# Designing a minibinder for a YbaK domain protein

The target is a YbaK/aminoacyl-tRNA synthetase-associated domain-containing protein from Euryarchaeota.

Target sequence: MKNLKERVKNYDTEFIEFKEKVRTVKQAEELLGISSREIIKSLVMIGDEPILCIIPGNKSIDFKKLRKFCENIRLATEEEVLNMTGYKVGGVPPILDIKVLIDKRVMNKEYVYGGGGNEHALLKIKPQDIVKINRNIEIVNIAK

Starting binder sequence: SEEAEGMRILQVFFDEEEVEELEEAKKKGSPEELLEVVLELQEDNGGTDEEARKVFRYLLSQQ

In silico complex, binder last:
């Protein structure tokens, strides 16, 4: 949370905090009154290395496309996510110090809403700033 | 937790239309009918029955 806030402080971002849990796309839609198309999912995978996959909230992972990047890629467990990222599932932000694959459809939005570091926070951020802030990121086609 | 794992599998494998289908099935059907829909959709998405059962248990844990 603190490191995340420092990394985004010079960008056009907003942290939005809730009393309620906001772990899912549906919860974010309800609390914000926005479309799932404006929400992103931050999904941690394990391949040859940890990989953060960022896709639109209304889409799912296309494993056929994803495996073109790493044949043995699998979903990280809850414990692995916490140990590798320092964030709990449901709070993973779109900015990490691991390899990031961001789906090209995310780039079509002016702002997106992703995990804000804990189960009670969302981060509003421009997709191009996600690309600028992450040190190891590639724009790809991995959603369906 | 088992609940968190089911939630994560749901978000990885299921798009918005599939999630809406599952929510509707939960409202209208028996738990057995819901499980059948989850299993069918997960199979179509290339996942496993074990994953589908985790999603199913997550969905039942929600109001």
């Amino acid at each position: 949370m603190k490191n995340l806030k420092e990394r985004v402080k010079n960008y056009d971002t907003e942290f939005i905090e809730f009393k309620e849990k906001v772990r899912t796309v549906k919860q974010a839609e309800e609390l914000l009154g926005i479309s799932s198309r404006e929400i992103i999912k931050s999904l941690v995978m394990i391949g040859d290395e940890p990989i953060l996959c960022i896709i639109p909230g209304n889409k799912s992972i296309d494993f056929k496309k994803l495996r073109k990047f790493c044949e043995n890629i699998r979903l990280a467990t809850e414990e692995e996510v916490l140990n590798m990222t320092g964030y709990k599932v449901g709070g993973v932000p779109p900015i990490l110090d691991i390899k990031v694959l961001i789906d090209k459809r995310v780039m079509n939005k002016e702002y997106v809403y992703g995990g804000g570091g804990n189960e009670h926070a969302l981060l509003k951020i421009k997709p191009q700033d996600i690309v600028k802030i992450n040190r190891n990121i590639e724009i790809v086609n991995i959603a369906k | 937790s088992e609940e968190a794992e089911g939630m994560r599998i749901l978000q990885v494998f299921f798009d918005e239309e599939e999630v809406e289908e599952l929510e509707e099935a939960k409202k209208k059907g028996s738990p057995e009918e819901l499980l059948e829909v989850v299993l069918e959709l997960q199979e179509d998405n290339g996942g496993t029955d074990e994953e589908a059962r985790k999603v199913f248990r997550y969905l039942l844990s929600q109001q």

All structures and binding outcomes here are computed predictions, not laboratory measurements.

## Round 1

Q: What does the substitution E23L, in the binder's second helix, do?

A: Computed binding stays about level, and the starting design is kept. Binder E23 forms a salt bridge with target K26, whereas the uncharged leucine only grazes that lysine. This charge pair appears to contribute little.

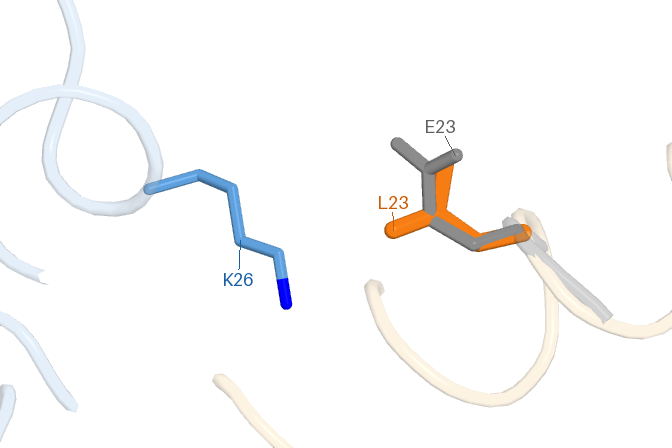
E23L is shown with target K26, with the old side chain in gray, the new one in orange and the target residue in blue. Only one of the repeated predictions is pictured each time, with dashes for its possible hydrogen bonds; a bond that most other predictions lack is treated as absent in the text.

## Round 2

Q: How does F14W, in the loop after the binder's first helix, fare?

A: Predicted affinity falls, so F14 stays. The phenylalanine lies at the fringe of target K41, K59 and S60, and with tryptophan the binder cannot be placed with confidence. The larger double ring may not suit the shape of this loop.

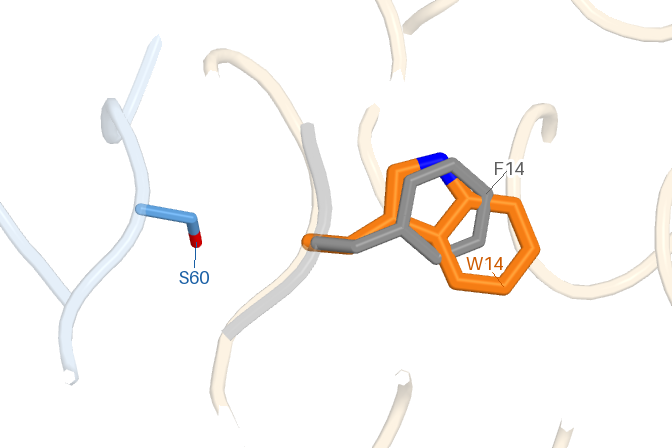
F14W is shown beside target S60.

## Round 3

Q: What if the same loop position takes a negative charge, with F14E?

A: This is predicted to diminish binding and is dropped. Target K41 and K59 might look like partners for a glutamate, yet no reliable bound arrangement emerges. Although binder F14 makes little contact with the target, its hydrophobic ring may help organize the loop.

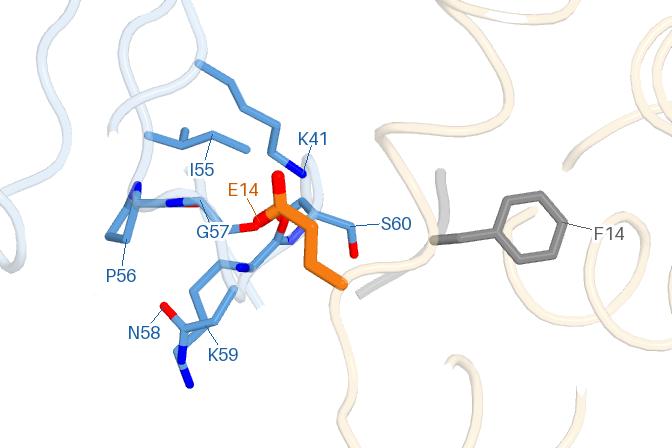
F14E is laid onto the earlier design's pose, among target K41, I55, P56, G57, N58, K59 and S60.

## Round 4

Q: What follows from S1P at the binder's N-terminus?

A: Computed binding goes down, and serine is retained. The backbone of binder S1 hydrogen-bonds to target E78, while the proline variant has no dependable pose. Proline's ring restricts the backbone, which may disfavor the geometry of that bond.

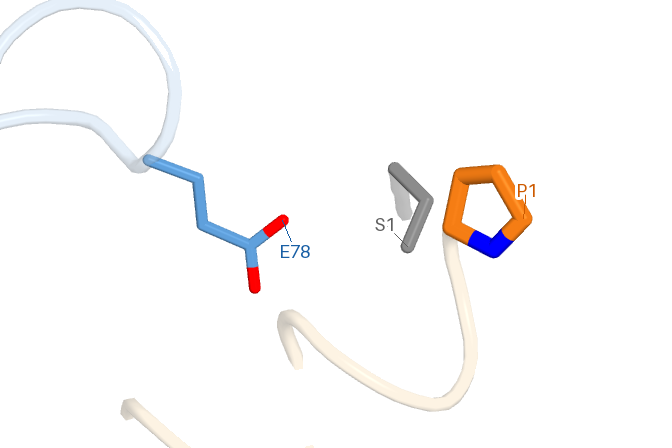
S1P is shown with target E78.

## Round 5

Q: How does the design respond to Q11F in its first helix?

A: The variant is inferior by the score and is set aside. Binder Q11 hydrogen-bonds to the backbone of target V25, rests against target K41 and bonds to that lysine through its own backbone. With phenylalanine, the binder's placement becomes uncertain. A rigid nonpolar ring probably cannot stand in for a flexible polar side chain here.

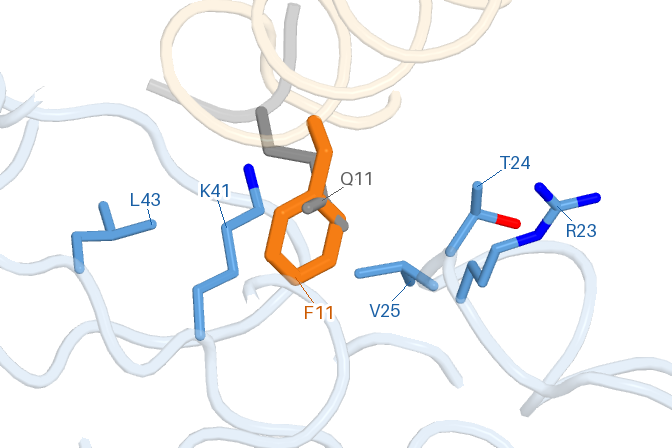
Q11F is shown among target R23, T24, V25, K41 and L43.

## Round 6

Q: What is the effect of V12A, one step along the binder's first helix?

A: Predicted affinity rises sharply, making this the best design so far. Binder V12 sits against a hydrophobic patch formed by target L43, M45, I61, F63 and L75. Alanine packs against only L43 and L75, but preserves the backbone-to-backbone hydrogen bond with I61.

Elsewhere, binder A4 gains contact with target E78, and binder R8 now packs against target A76. The smaller side chain plausibly lets the helix settle more closely, and alanine also favors helices more than branched valine does. A residue that touches more of the target is not necessarily a better fit.

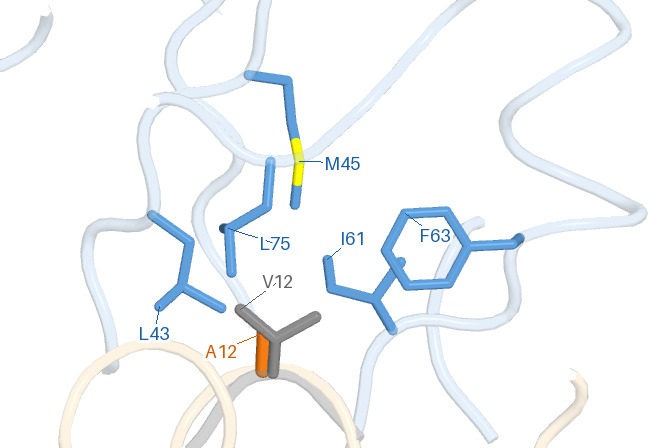
V12A is shown with target L43, M45, I61, F63 and L75.

## Round 7

Q: With A12 now in the binder, what does the neighboring substitution Q11N do?

A: Computed binding goes down steeply, so glutamine remains. In the best design so far, Q11 lies against target T24 and K41. Asparagine keeps the hydrogen bond from its backbone to K41 but loses that packing, and binder R8 stops packing against target A76. Both side chains end in an amide, so glutamine's extra reach seems to be what matters.

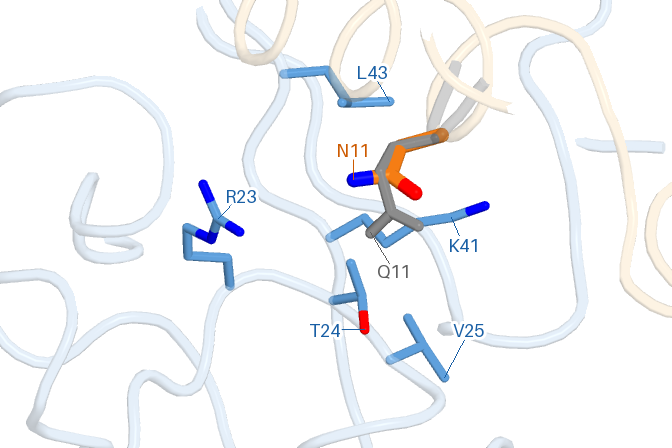
Q11N is shown with target R23, T24, V25, K41 and L43.

## Round 8

Q: How does E23L, in the second helix, behave in the binder carrying A12?

A: Predicted affinity is essentially unchanged, and the substitution is not adopted. The salt bridge from position 23 to target K26 again disappears, but this time binder E20 pairs with the lysine, which may compensate.

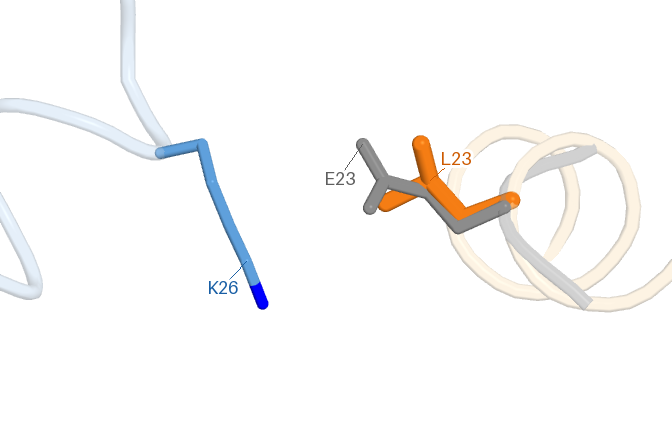
E23L is shown next to target K26.

## Round 9

Q: What happens with A12R in the binder's first helix?

A: It is predicted to diminish binding greatly, and A12 stays. Alanine fits against target L43 and L75, whereas arginine leaves the complex without a trustworthy pose. A long, charged side chain is probably a poor match for a hydrophobic site where even valine seems too large.

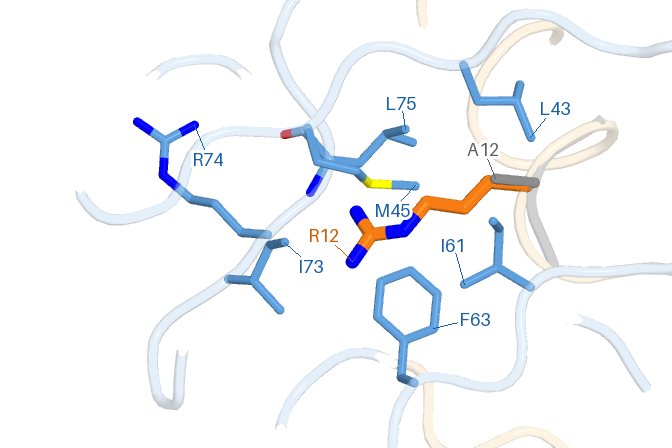
A12R is laid onto the earlier design's pose, with target L43, M45, I61, F63, I73, R74 and L75.

## Round 10

Q: How does S1A, at the start of the binder chain, turn out?

A: It is inferior by the score and is discarded. The backbone hydrogen bond to target E78 gives way to a glancing contact, and binder R8 loses its packing against target A76. Since both alanine and proline do worse, serine may help position the terminus, even though the bond comes from its backbone.

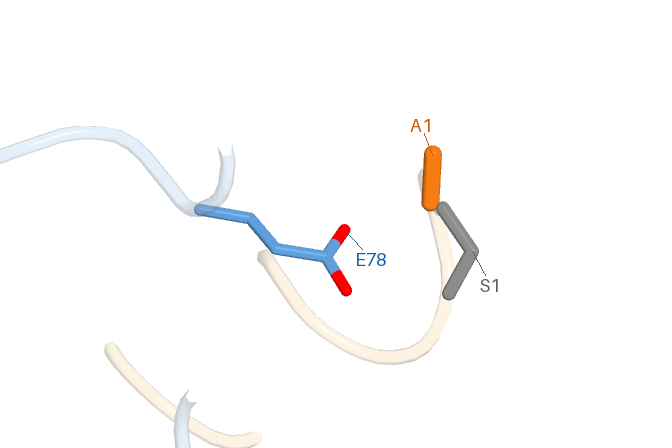
S1A is shown beside target E78.

## Round 11

Q: What comes of F13Y, at the end of the binder's first helix?

A: Computed binding goes up, and Y13 joins A12 in the best design so far. Both rings lean on target F63, so the contacts do not explain the gain. Tyrosine's hydroxyl might suit a partly exposed position, but no new hydrogen bond to the target appears.

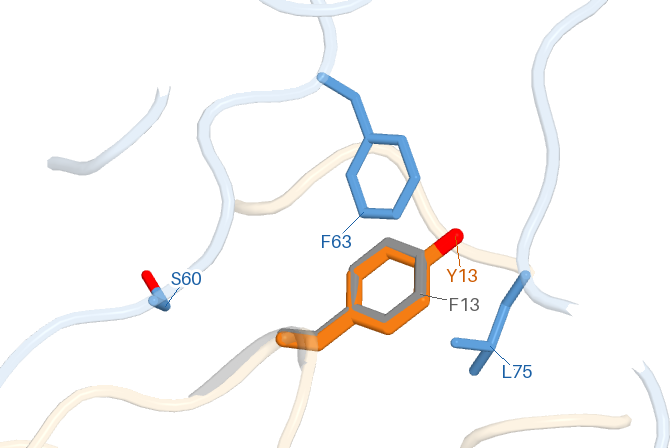
F13Y is shown with target S60, F63 and L75.

## Round 12

Q: What does V37L do in the binder's third helix?

A: Predicted affinity holds steady, and valine is kept. Neither residue makes lasting contact with the target, so this exchange of hydrophobic side chains seems to matter little to the interface.

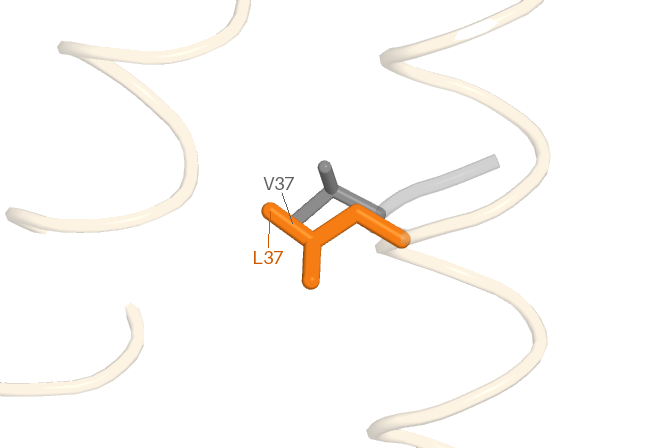
V37L is shown with no target residue near enough to draw.

## Round 13

Q: How does I9A, in the binder's first helix, compare?

A: It is about even by the score, so I9 remains. Both side chains merely brush target L75. The variant gains hydrogen bonds from binder E5 to the backbone of target E78 and from binder Q11 to that of target V25, a reminder that added contacts need not raise predicted affinity.

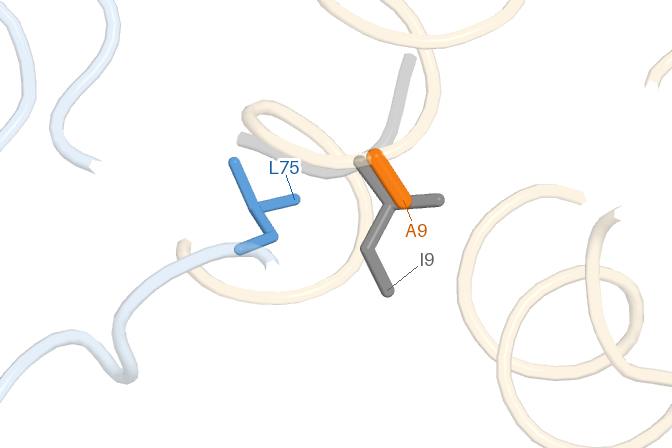
I9A is shown beside target L75.

## Round 14

Q: What is the result of E3D, early in the binder's first helix?

A: Computed binding hardly moves, and E3 is retained. Glutamate and the shorter aspartate both form a salt bridge with target R23, whose flexible side chain can presumably accommodate either length.

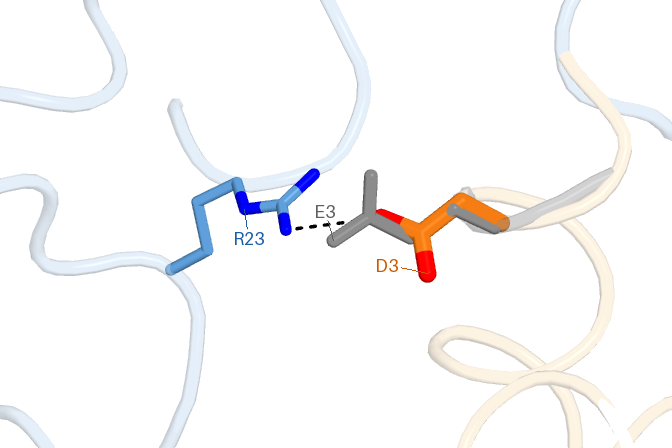
E3D is shown with target R23.

## Round 15

Q: Back in the binder's loop, where does F14Y lead?

A: Predicted affinity falls, and the substitution is left out. Like phenylalanine, tyrosine only skims target K41, K59 and S60, so the contacts offer no explanation. The same added hydroxyl is favored at binder position 13 and disfavored right next door.

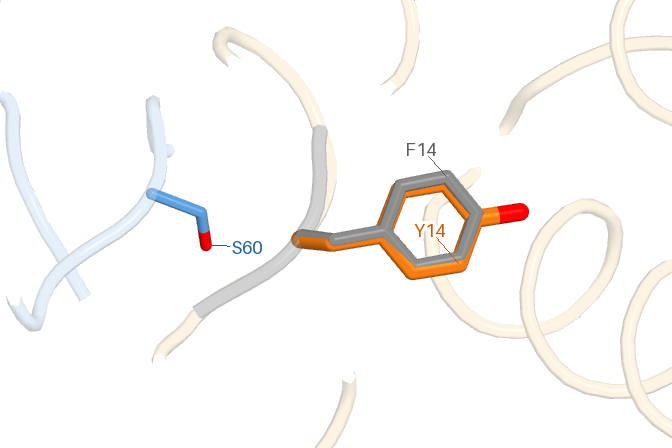
F14Y is shown next to target S60.

## Round 16

Q: What does E16Q change at the start of the binder's second helix?

A: Computed binding is much the same, so E16 stays. Glutamine removes a negative charge close to target E29, while keeping the hydrogen bond to target S36 and both the packing and the backbone-to-backbone bond with target N58. The apparent repulsion seems to cost little.

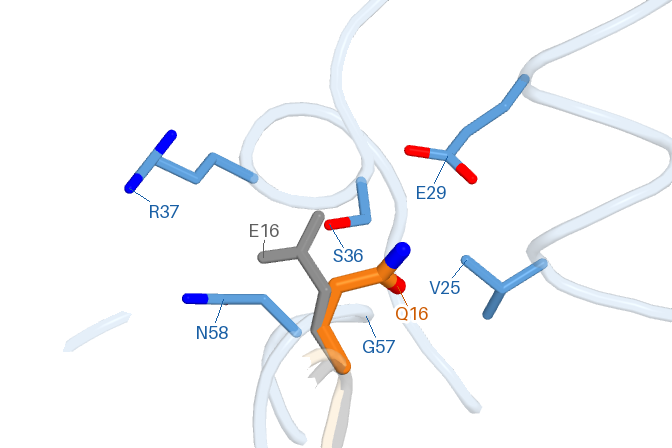
E16Q is shown among target V25, E29, S36, R37, G57 and N58.

## Round 17

Q: How does R8K, midway along the binder's first helix, fare?

A: It is predicted to boost binding and is carried forward. Like arginine, lysine lies against target L75, T77 and V89 and hydrogen-bonds to the backbone of target A76. The new contacts come from binder E5, which now packs against target T77 and E78 and bonds to the backbone of E78. Lysine's smaller charged tip may let this part of the helix sit more snugly.

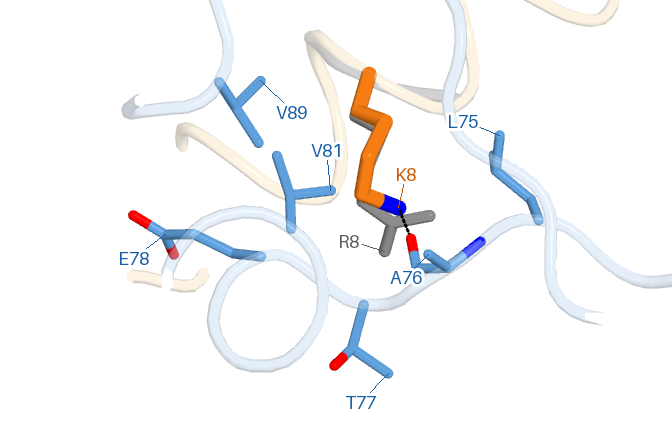
R8K is shown with target L75, A76, T77, E78, V81 and V89.

## The final design

The best design overall carries V12A, F13Y and R8K. It is far superior to the start by the score, and its interface is predicted with confidence.

Final binder sequence: SEEAEGMKILQAYFDEEEVEELEEAKKKGSPEELLEVVLELQEDNGGTDEEARKVFRYLLSQQ

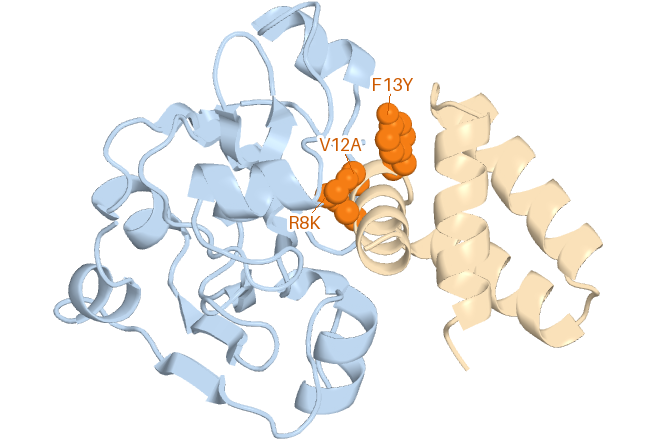
The final complex is shown with the target in pale blue, the binder in pale orange and the side chains that differ from the start as orange spheres.

## What this target wants from a binder

The predictions favor an interface carried mainly by the binder's first helix. At position 12 they prefer a small alanine against target L43 and L75, with its backbone bonded to target I61. Position 8 does better with lysine than arginine, packing against target L75, T77 and V89 while bonding to the backbone of A76. Position 11 favors the length and polarity of glutamine beside target T24 and K41, and position 13 favors tyrosine over phenylalanine against target F63.

At either end of that helix, binder S1 and F14 outscore every replacement tried. Binder A4, E5, M7, D15 and N45 also touch the target, but their preferences are untested. The substitutions tried at binder positions 3, 9, 16, 23 and 37 make little difference to computed binding, even when they remove a salt bridge or separate like charges.

The predictions argue against bulk or a long charged side chain at binder position 12, an aromatic ring or a shorter amide at 11, proline or alanine at 1, and tryptophan, tyrosine or glutamate at 14. Above all, they favor modest side-chain changes that appear to help the first helix fit closely against the target.